# A minibinder for ribosomal RNA small subunit methyltransferase E

Let's begin with the surface our binder covered on this bacterial enzyme, ribosomal RNA small subunit methyltransferase E. It was mostly helical, bordered by loops, and it mixed charged and polar side chains with some hydrophobic ones.

Here is the target: MRIPRIYHPESLANVTQVQLSEDAANHVGRVLRMGEGQQIELFDGSNHIFPAQIVRADKKTISVQILDCQSANRESPLPIHLGQVISRGERMEFTIQKSVELGVSAITPLWSERCGVKLDGDRLAKKLQQWQKIAISACEQCGRNQIPLIRPLMKLADWCAEQDGSLKLNLHPRASYSIKTLPTPPAAGVRLLIGSEGGLSAEEIAQTAQLGFTDVLLGPRVLRTETAALSAITALQLTFGDLG

And here is the 67-residue starting binder: DYREFFFDQIEKARDSGNKDYYDIFDKMREEFLEKFDDDGIDEEDLEDIFYSYFYIFEHYLLLFLRQ

Folding the sequences together gives this model.
Amino acid sequence: MRIPRIYHPESLANVTQVQLSEDAANHVGRVLRMGEGQQIELFDGSNHIFPAQIVRADKKTISVQILDCQSANRESPLPIHLGQVISRGERMEFTIQKSVELGVSAITPLWSERCGVKLDGDRLAKKLQQWQKIAISACEQCGRNQIPLIRPLMKLADWCAEQDGSLKLNLHPRASYSIKTLPTPPAAGVRLLIGSEGGLSAEEIAQTAQLGFTDVLLGPRVLRTETAALSAITALQLTFGDLG
Amino acid sequence: DYREFFFDQIEKARDSGNKDYYDIFDKMREEFLEKFDDDGIDEEDLEDIFYSYFYIFEHYLLLFLRQ
Repeated sequence: MRIPRIYHPESLANVTQVQLSEDAANHVGRVLRMGEGQQIELFDGSNHIFPAQIVRADKKTISVQILDCQSANRESPLPIHLGQVISRGERMEFTIQKSVELGVSAITPLWSERCGVKLDGDRLAKKLQQWQKIAISACEQCGRNQIPLIRPLMKLADWCAEQDGSLKLNLHPRASYSIKTLPTPPAAGVRLLIGSEGGLSAEEIAQTAQLGFTDVLLGPRVLRTETAALSAITALQLTFGDLG
Repeated sequence: DYREFFFDQIEKARDSGNKDYYDIFDKMREEFLEKFDDDGIDEEDLEDIFYSYFYIFEHYLLLFLRQ
């Protein structure tokens, strides 16, 4: 059996023993039925891994002794900040899970004219927490030791107006440029805008262009939003990142 | 509440020996929607909640299914 990877939300630097969070204890103890003497691997988001051994396993709590600290940085050299217009169903969750596997650096959920989802108040706060937990779970699975941030929901125009020195890309089926012909991204990496199922309005496309976004095409077929996001990230990572 | 549902369901699948991922998924979804139907939440919203939690727990389900 593979040694399970468990995210710990506080720094493990100079820690010799720690009690797992309630959810981690449930996964390790209830789901995996692990107990004293068995090993797990912790990470705290610092690009370090912490081999650990279970020293106490009760029905509700698990404590582990940290055995070592090892540097393990598996981040892509290409920063990719995904701006994903929100959608209903599993598409957003699927996109988050898989874009983390592909090495995305940050994800901002976006609000646009044609998105079919309304999120506000306490429901938005809960959804953001759930999306961040999906990103954490994806890191536990894929081996990343740094957690990509799920940023607060932003209006499309506000996110597109942010200035961070990145190459700004809008994936659009009527674009005349391709990812293959892009210049090498700057050190700040790429901002990648992906619309919802309904796409961006003509006004929104014009506005993103005025805010410095280059329209790019990925192939001759119309891609669903989750396909577009993951295919674009793959192409960027293959061309400029760590999938090549 | 929602988290406990998913821990219980994965436990049940493990205890029953069911390793069919799609059968487990379908049963989890059906039981989730039925169990929380009376909470005054619209069915579309309830499905969104289901998927959010399912994607949080999926890794641990897959760890079980491999062995």

The structures were all modeled, so take every effect on binding as a prediction rather than a measurement. A script made each variant by mutating the incumbent, the best design up to that point. The starting binder could not be placed reliably on the target, so we began without known contacts.

## 1. E4A/R14H

The first variant replaced two charged residues in binder helix 1. Its predicted interface was about as good as the incumbent's. Its placement remained uncertain too, and the starting design stayed.

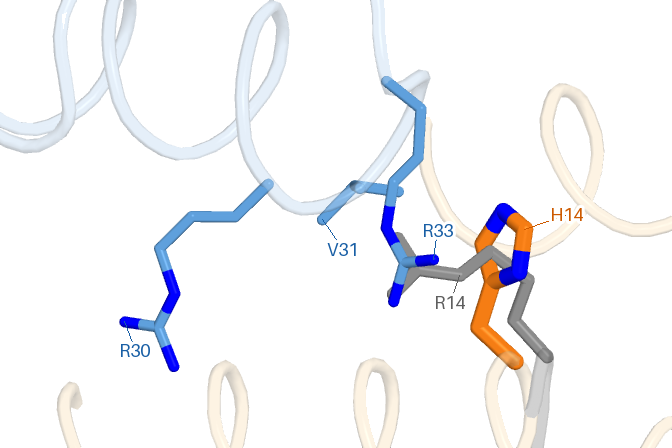
R14H near target R30, V31 and R33, with the old side chain gray, the new one orange and target residues blue. The close-ups each come from a single predicted structure, whose polar contacts are dashed; only those that persist from model to model count as bonds in the text.

## 2. Y51K/S52F

In helix 3, a tyrosine became a positive lysine and its small neighbor became aromatic. Together they impaired predicted binding. With neither design reliably placed, the contacts offered no explanation.

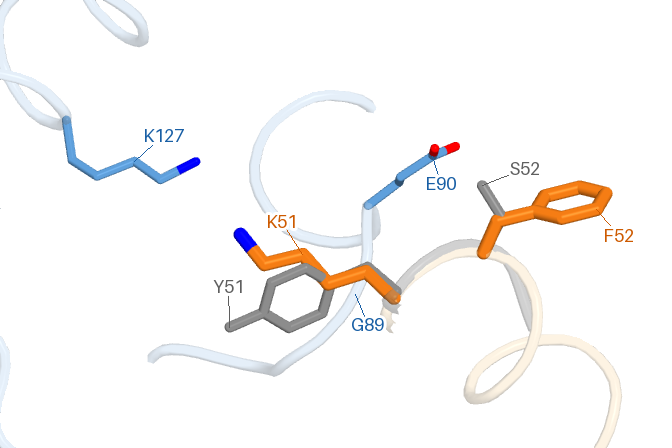
Y51K and S52F with target G89, E90 and K127, the old binder laid onto the new pose.

## 3. E4Q/D15Y/E44Q/H59Y

This variant removed three acids across helices 1 and 3 and put tyrosine at position 59. The computed call was weakened binding. Losing negative charge may have mattered, but there was no trustworthy structure to check.

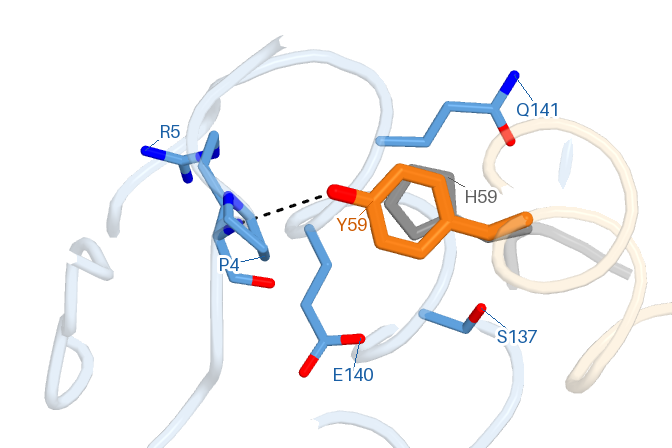
H59Y with target P4, R5, S137, E140 and Q141.

## 4. F7I/F57Y

Next came two phenylalanines, in helices 1 and 3, neither with known partners. The takeaway was that predicted binding held steady. Contacts did emerge, with I7 against target N26, R30 and V31 and Y57 against target H27, but the starting design remained the incumbent.

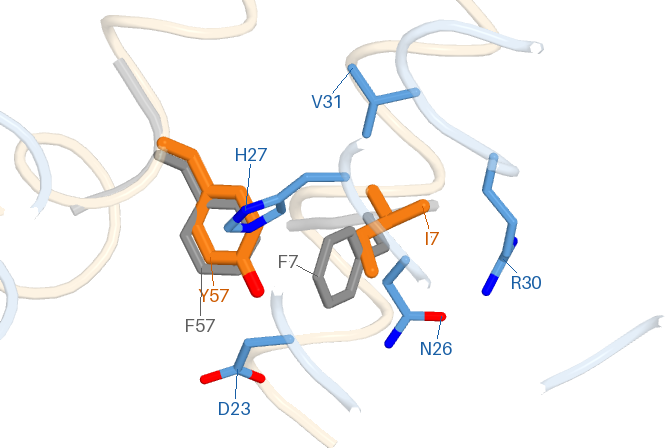
F7I and F57Y with target D23, N26, H27, R30 and V31.

## 5. R14V/E31N

Both mutations removed a charge, in helices 1 and 2, from the still unplaced binder. The modeled interface came out better, making this the incumbent. V14 rested against target R33, while N31 found no lasting partner. Removing an arginine beside another arginine plausibly relieved repulsion. Yet R14H had brought no gain in its variant, so valine's shape or E31N may also have mattered.

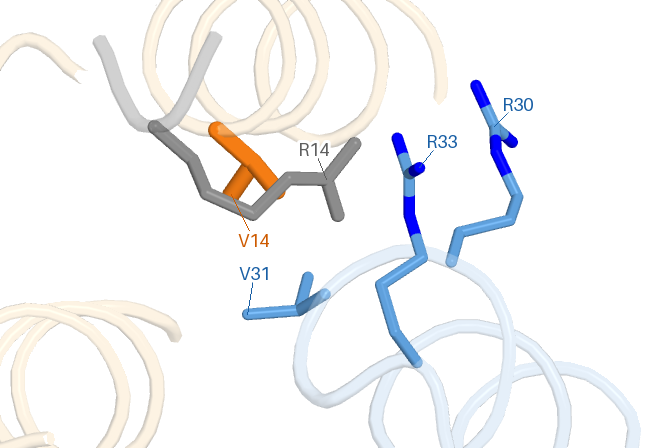
R14V with target R30, V31 and R33.

## 6. D48E/Y53F

In helix 3, D48 hydrogen-bonded to the backbone of target G89 and, through its own backbone, to target K127. Y53 lay against target Q130. These conservative mutations hurt predicted binding, and the placement became uncertain. Perhaps the longer acid fitted the G89 loop poorly, though the missing hydroxyl was also a suspect.

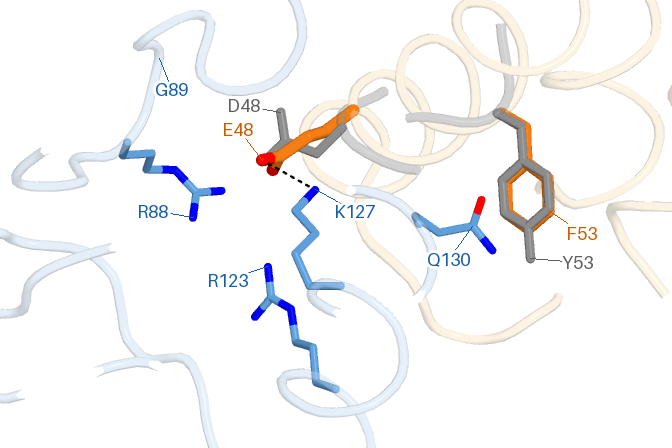
D48E and Y53F with target R88, G89, R123, K127 and Q130.

## 7. F7L/D8E/D45T/Y55W

F7 had leaned on target D23, N26 and H27, D8 grazed target R30, and D45 formed a salt bridge with target R123. Y55 hydrogen-bonded to target E90 and nestled among E93, F94, Q97 and I134. The prediction was greatly weakened binding, with no dependable placement. Threonine could not supply the salt bridge and tryptophan may have crowded the tyrosine's site, but neither was tested alone.

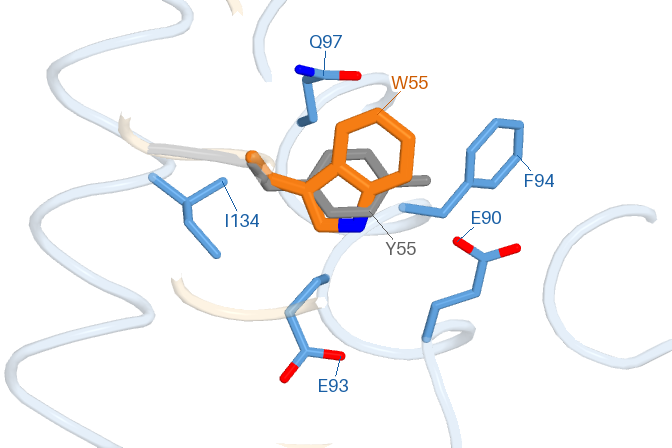
Y55W with target E90, E93, F94, Q97 and I134, the variant laid onto the earlier design's pose.

## 8. R3E/F7I/H59S/Y60A

Along with F7, this variant changed R3, which paired with target D23 but sat near the like-charged K133. H59 touched target E140 and Q141, and Y60 touched target I6, H27 and L32 and hydrogen-bonded to E140. The upshot was that predicted binding deteriorated. The placement was lost, possibly because an acid now faced target D23, although three side chains had also shrunk.

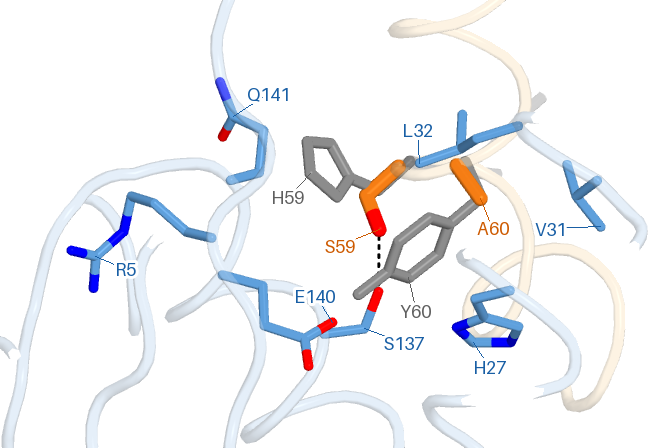
Y60A and H59S with target R5, H27, V31, L32, S137, E140 and Q141.

## 9. V14A/E44R/Y53V/I56M

V14 had touched target R33, E44 paired with target R88, and Y53 met target Q130. I56 lay on target K133 and I134, its backbone bonded to S137. The interface was predicted to be far worse, and could no longer be modeled with confidence. Turning a salt bridge into facing arginines was a plausible cause, alongside three changes in packing.

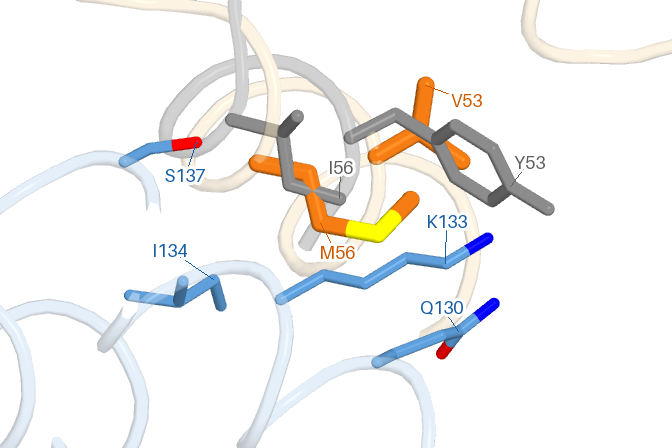
I56M and Y53V with target Q130, K133, I134 and S137.

## 10. F7I/F64Y

F7 still sat against target D23, N26 and H27, while F64, late in helix 3, only brushed target V31 and L32. This pair impaired computed binding and left the placement doubtful. The contacts gave no clear reason.

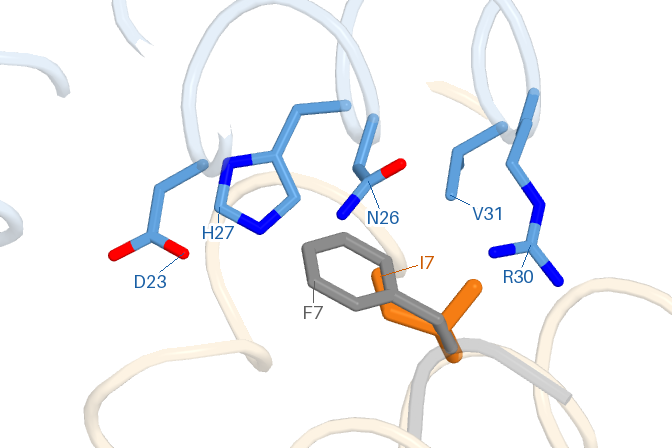
F7I with target D23, N26, H27, R30 and V31.

## 11. Y60A/L63D

Y60 had spanned target I6, H27, L32 and E140, and L63, a turn along helix 3, touched target L32. The call was greatly improved predicted binding, and we had a new incumbent.

A60 kept contact with target H27, and D63 hydrogen-bonded to that histidine while still touching L32. Elsewhere, binder F57 left target H27, but R3 gained a salt bridge to target E22, F7 reached target V31, and I56 reached target Q130. A smaller residue beside a hydrogen-bond acceptor may have let the helix settle better. Y60A had also been in a losing variant, so its value may depend on its company.

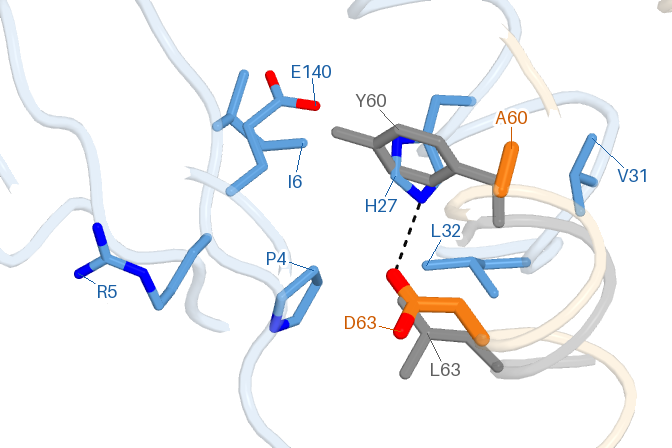
Y60A and L63D with target P4, R5, I6, H27, V31, L32 and E140.

## 12. I49D/F64Y

I49, in helix 3, had no consistent partner, and F64 skimmed target V31 and L32. The takeaway was improved predicted binding, so both mutations were carried forward. D49 formed a salt bridge with target R123 and a hydrogen bond to Q130, and binder D45 added contacts with that same arginine. Y64 stayed marginal, which suggested, without isolating it, that the new acid was responsible.

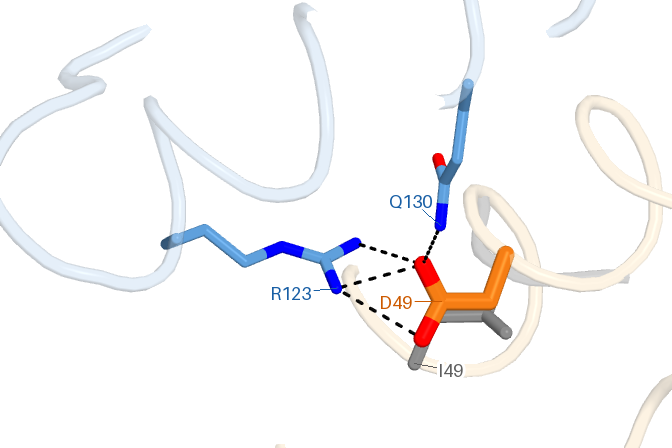
I49D with target R123 and Q130.

## 13. D8E/Y51I

D8 was at the fringe of target R30, and Y51 rested on target E90. The modeled interface roughly equaled the incumbent's, which stayed. E8 remained peripheral, and I51 touched target E90 and E93. Apparently position 51 did not need an aromatic ring.

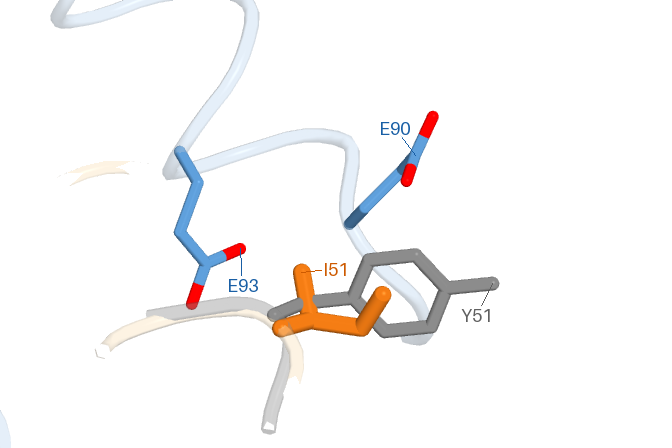
Y51I with target E90 and E93.

## 14. V14W/Y55H

V14 had touched target V31 and R33, and Y55 still occupied its site between target E90 and I134. These mutations severely impaired predicted binding, despite some added packing elsewhere. W14 met target L32 and R33. H55 kept target E93, Q97 and I134, but lost F94 and the hydrogen bond to E90. Histidine was probably too short, though the bulky tryptophan could have shared the blame.

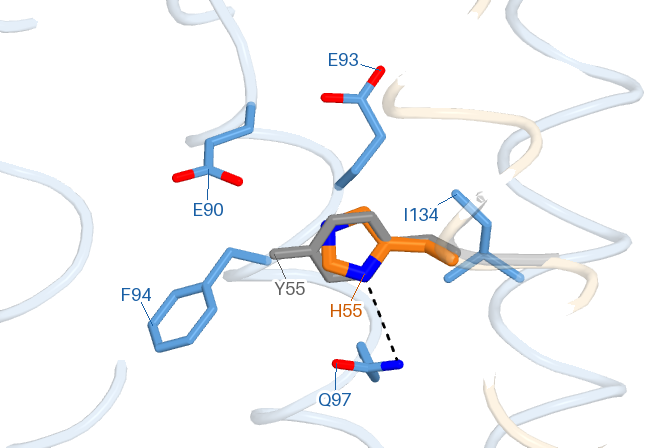
Y55H with target E90, E93, F94, Q97 and I134.

## 15. I41M/S52A

I41, in a binder loop, was only just in reach of target R123. S52 hydrogen-bonded to target E93, K127 and Q130. The computed call was essentially unchanged binding, and the incumbent stood. M41 stayed peripheral, and A52 lost those bonds but still touched target Q130. Perhaps the bonds had only repaid the cost of taking polar groups out of water.

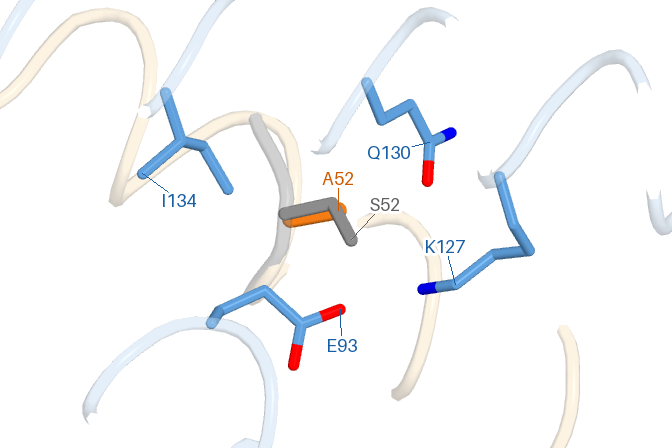
S52A with target E93, K127, Q130 and I134.

## 16. F7I/D8K/D37K/H59S

F7 now lay against target D23, N26 and V31, D8 brushed target R30, D37 in helix 2 had no regular partner, and H59 touched target E140 and Q141. The upshot was better predicted binding, and this became the incumbent.

S59 hydrogen-bonded to target E140 and Q141, and through its backbone to S137 and Q141. I7 met target N26 and R30, while neither lysine engaged much. Binder D48 gained bonds to target R88 and G89, and Y55 a backbone bond to target S137, though E11 lost its salt bridge to target R33. Serine may have let the helix approach more closely. Still, F7I and H59S had both appeared in a losing variant, so context probably mattered.

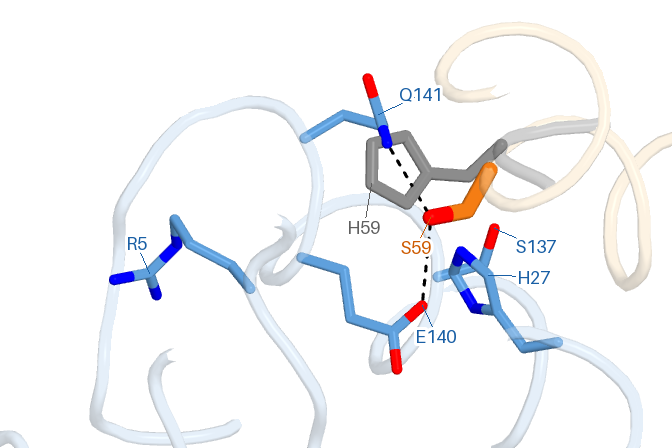
H59S with target R5, H27, S137, E140 and Q141.

## 17. I10L/S52T

I10, in helix 1, touched target V31, and S52 bonded to target E93, K127 and Q130. The predicted interface was about level with the incumbent's, which we kept. L10 held the same contact. T52 kept the bonds to target E93 and K127, and binder Y53 took up one to Q130, while D49 lost its salt bridge to target R123. The gains and losses seemed to cancel.

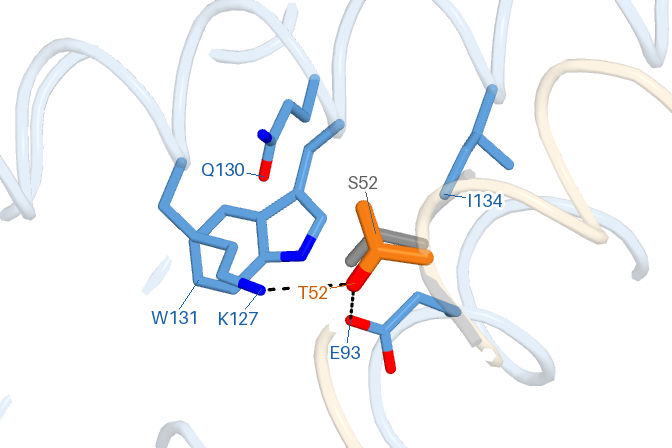
S52T with target E93, K127, Q130, W131 and I134.

## 18. I7Y/S59E

I7 had rested on target N26 and R30, and S59 bonded to target S137, E140 and Q141. The pair impaired modeled binding. Y7 gained hydrogen bonds to target D23, but E59 merely touched Q141, and binder Y55, A60 and L62 each lost a contact. A longer, negative side chain beside target E140 probably pushed the helix away.

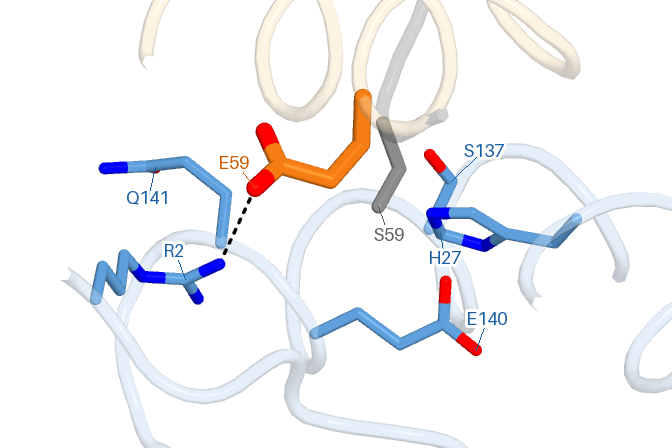
S59E with target R2, H27, S137, E140 and Q141.

## What this target wanted

The best design overall was variant 16, carrying F7I/D8K/R14V/E31N/D37K/I49D/H59S/Y60A/L63D/F64Y. It had a confidently modeled interface and was predicted to bind far better than the start.

Here is its sequence: DYREFFIKQIEKAVDSGNKDYYDIFDKMRENFLEKFKDDGIDEEDLEDDFYSYFYIFESALLDYLRQ

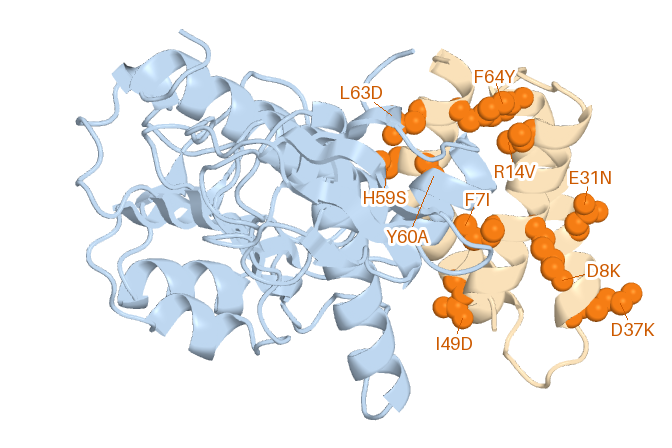
The final complex, with the target pale blue, the binder pale orange and side chains that differ from the start as orange spheres.

The predictions favored an interface carried mainly by binder helix 3. At one end, acids at 44, 45, 48 and 49 met target R88 and R123. In the middle, Y55 combined packing on target F94 and I134 with a hydrogen bond to E90, beside the hydrophobic I56. Farther along, the predictions favored a small polar residue at 59, alanine at 60, and aspartate at 63 to bond with target H27 and Q141.

On helix 1, they favored modest hydrophobic side chains at 7, 10 and 14, along target N26, R30, V31 and R33. Around these, binder R3 paired with target E22 and D23, and binder E4, E11 and D15 with target R30 or R33.

Position 51 tolerated isoleucine, and 52 tolerated alanine or threonine. Since mutations always came in groups, the cautions are inferences. The predictions argued against reversing the charge at 3 or 44, removing the acid at 45, replacing Y55, and putting a bulky or acidic side chain at 59.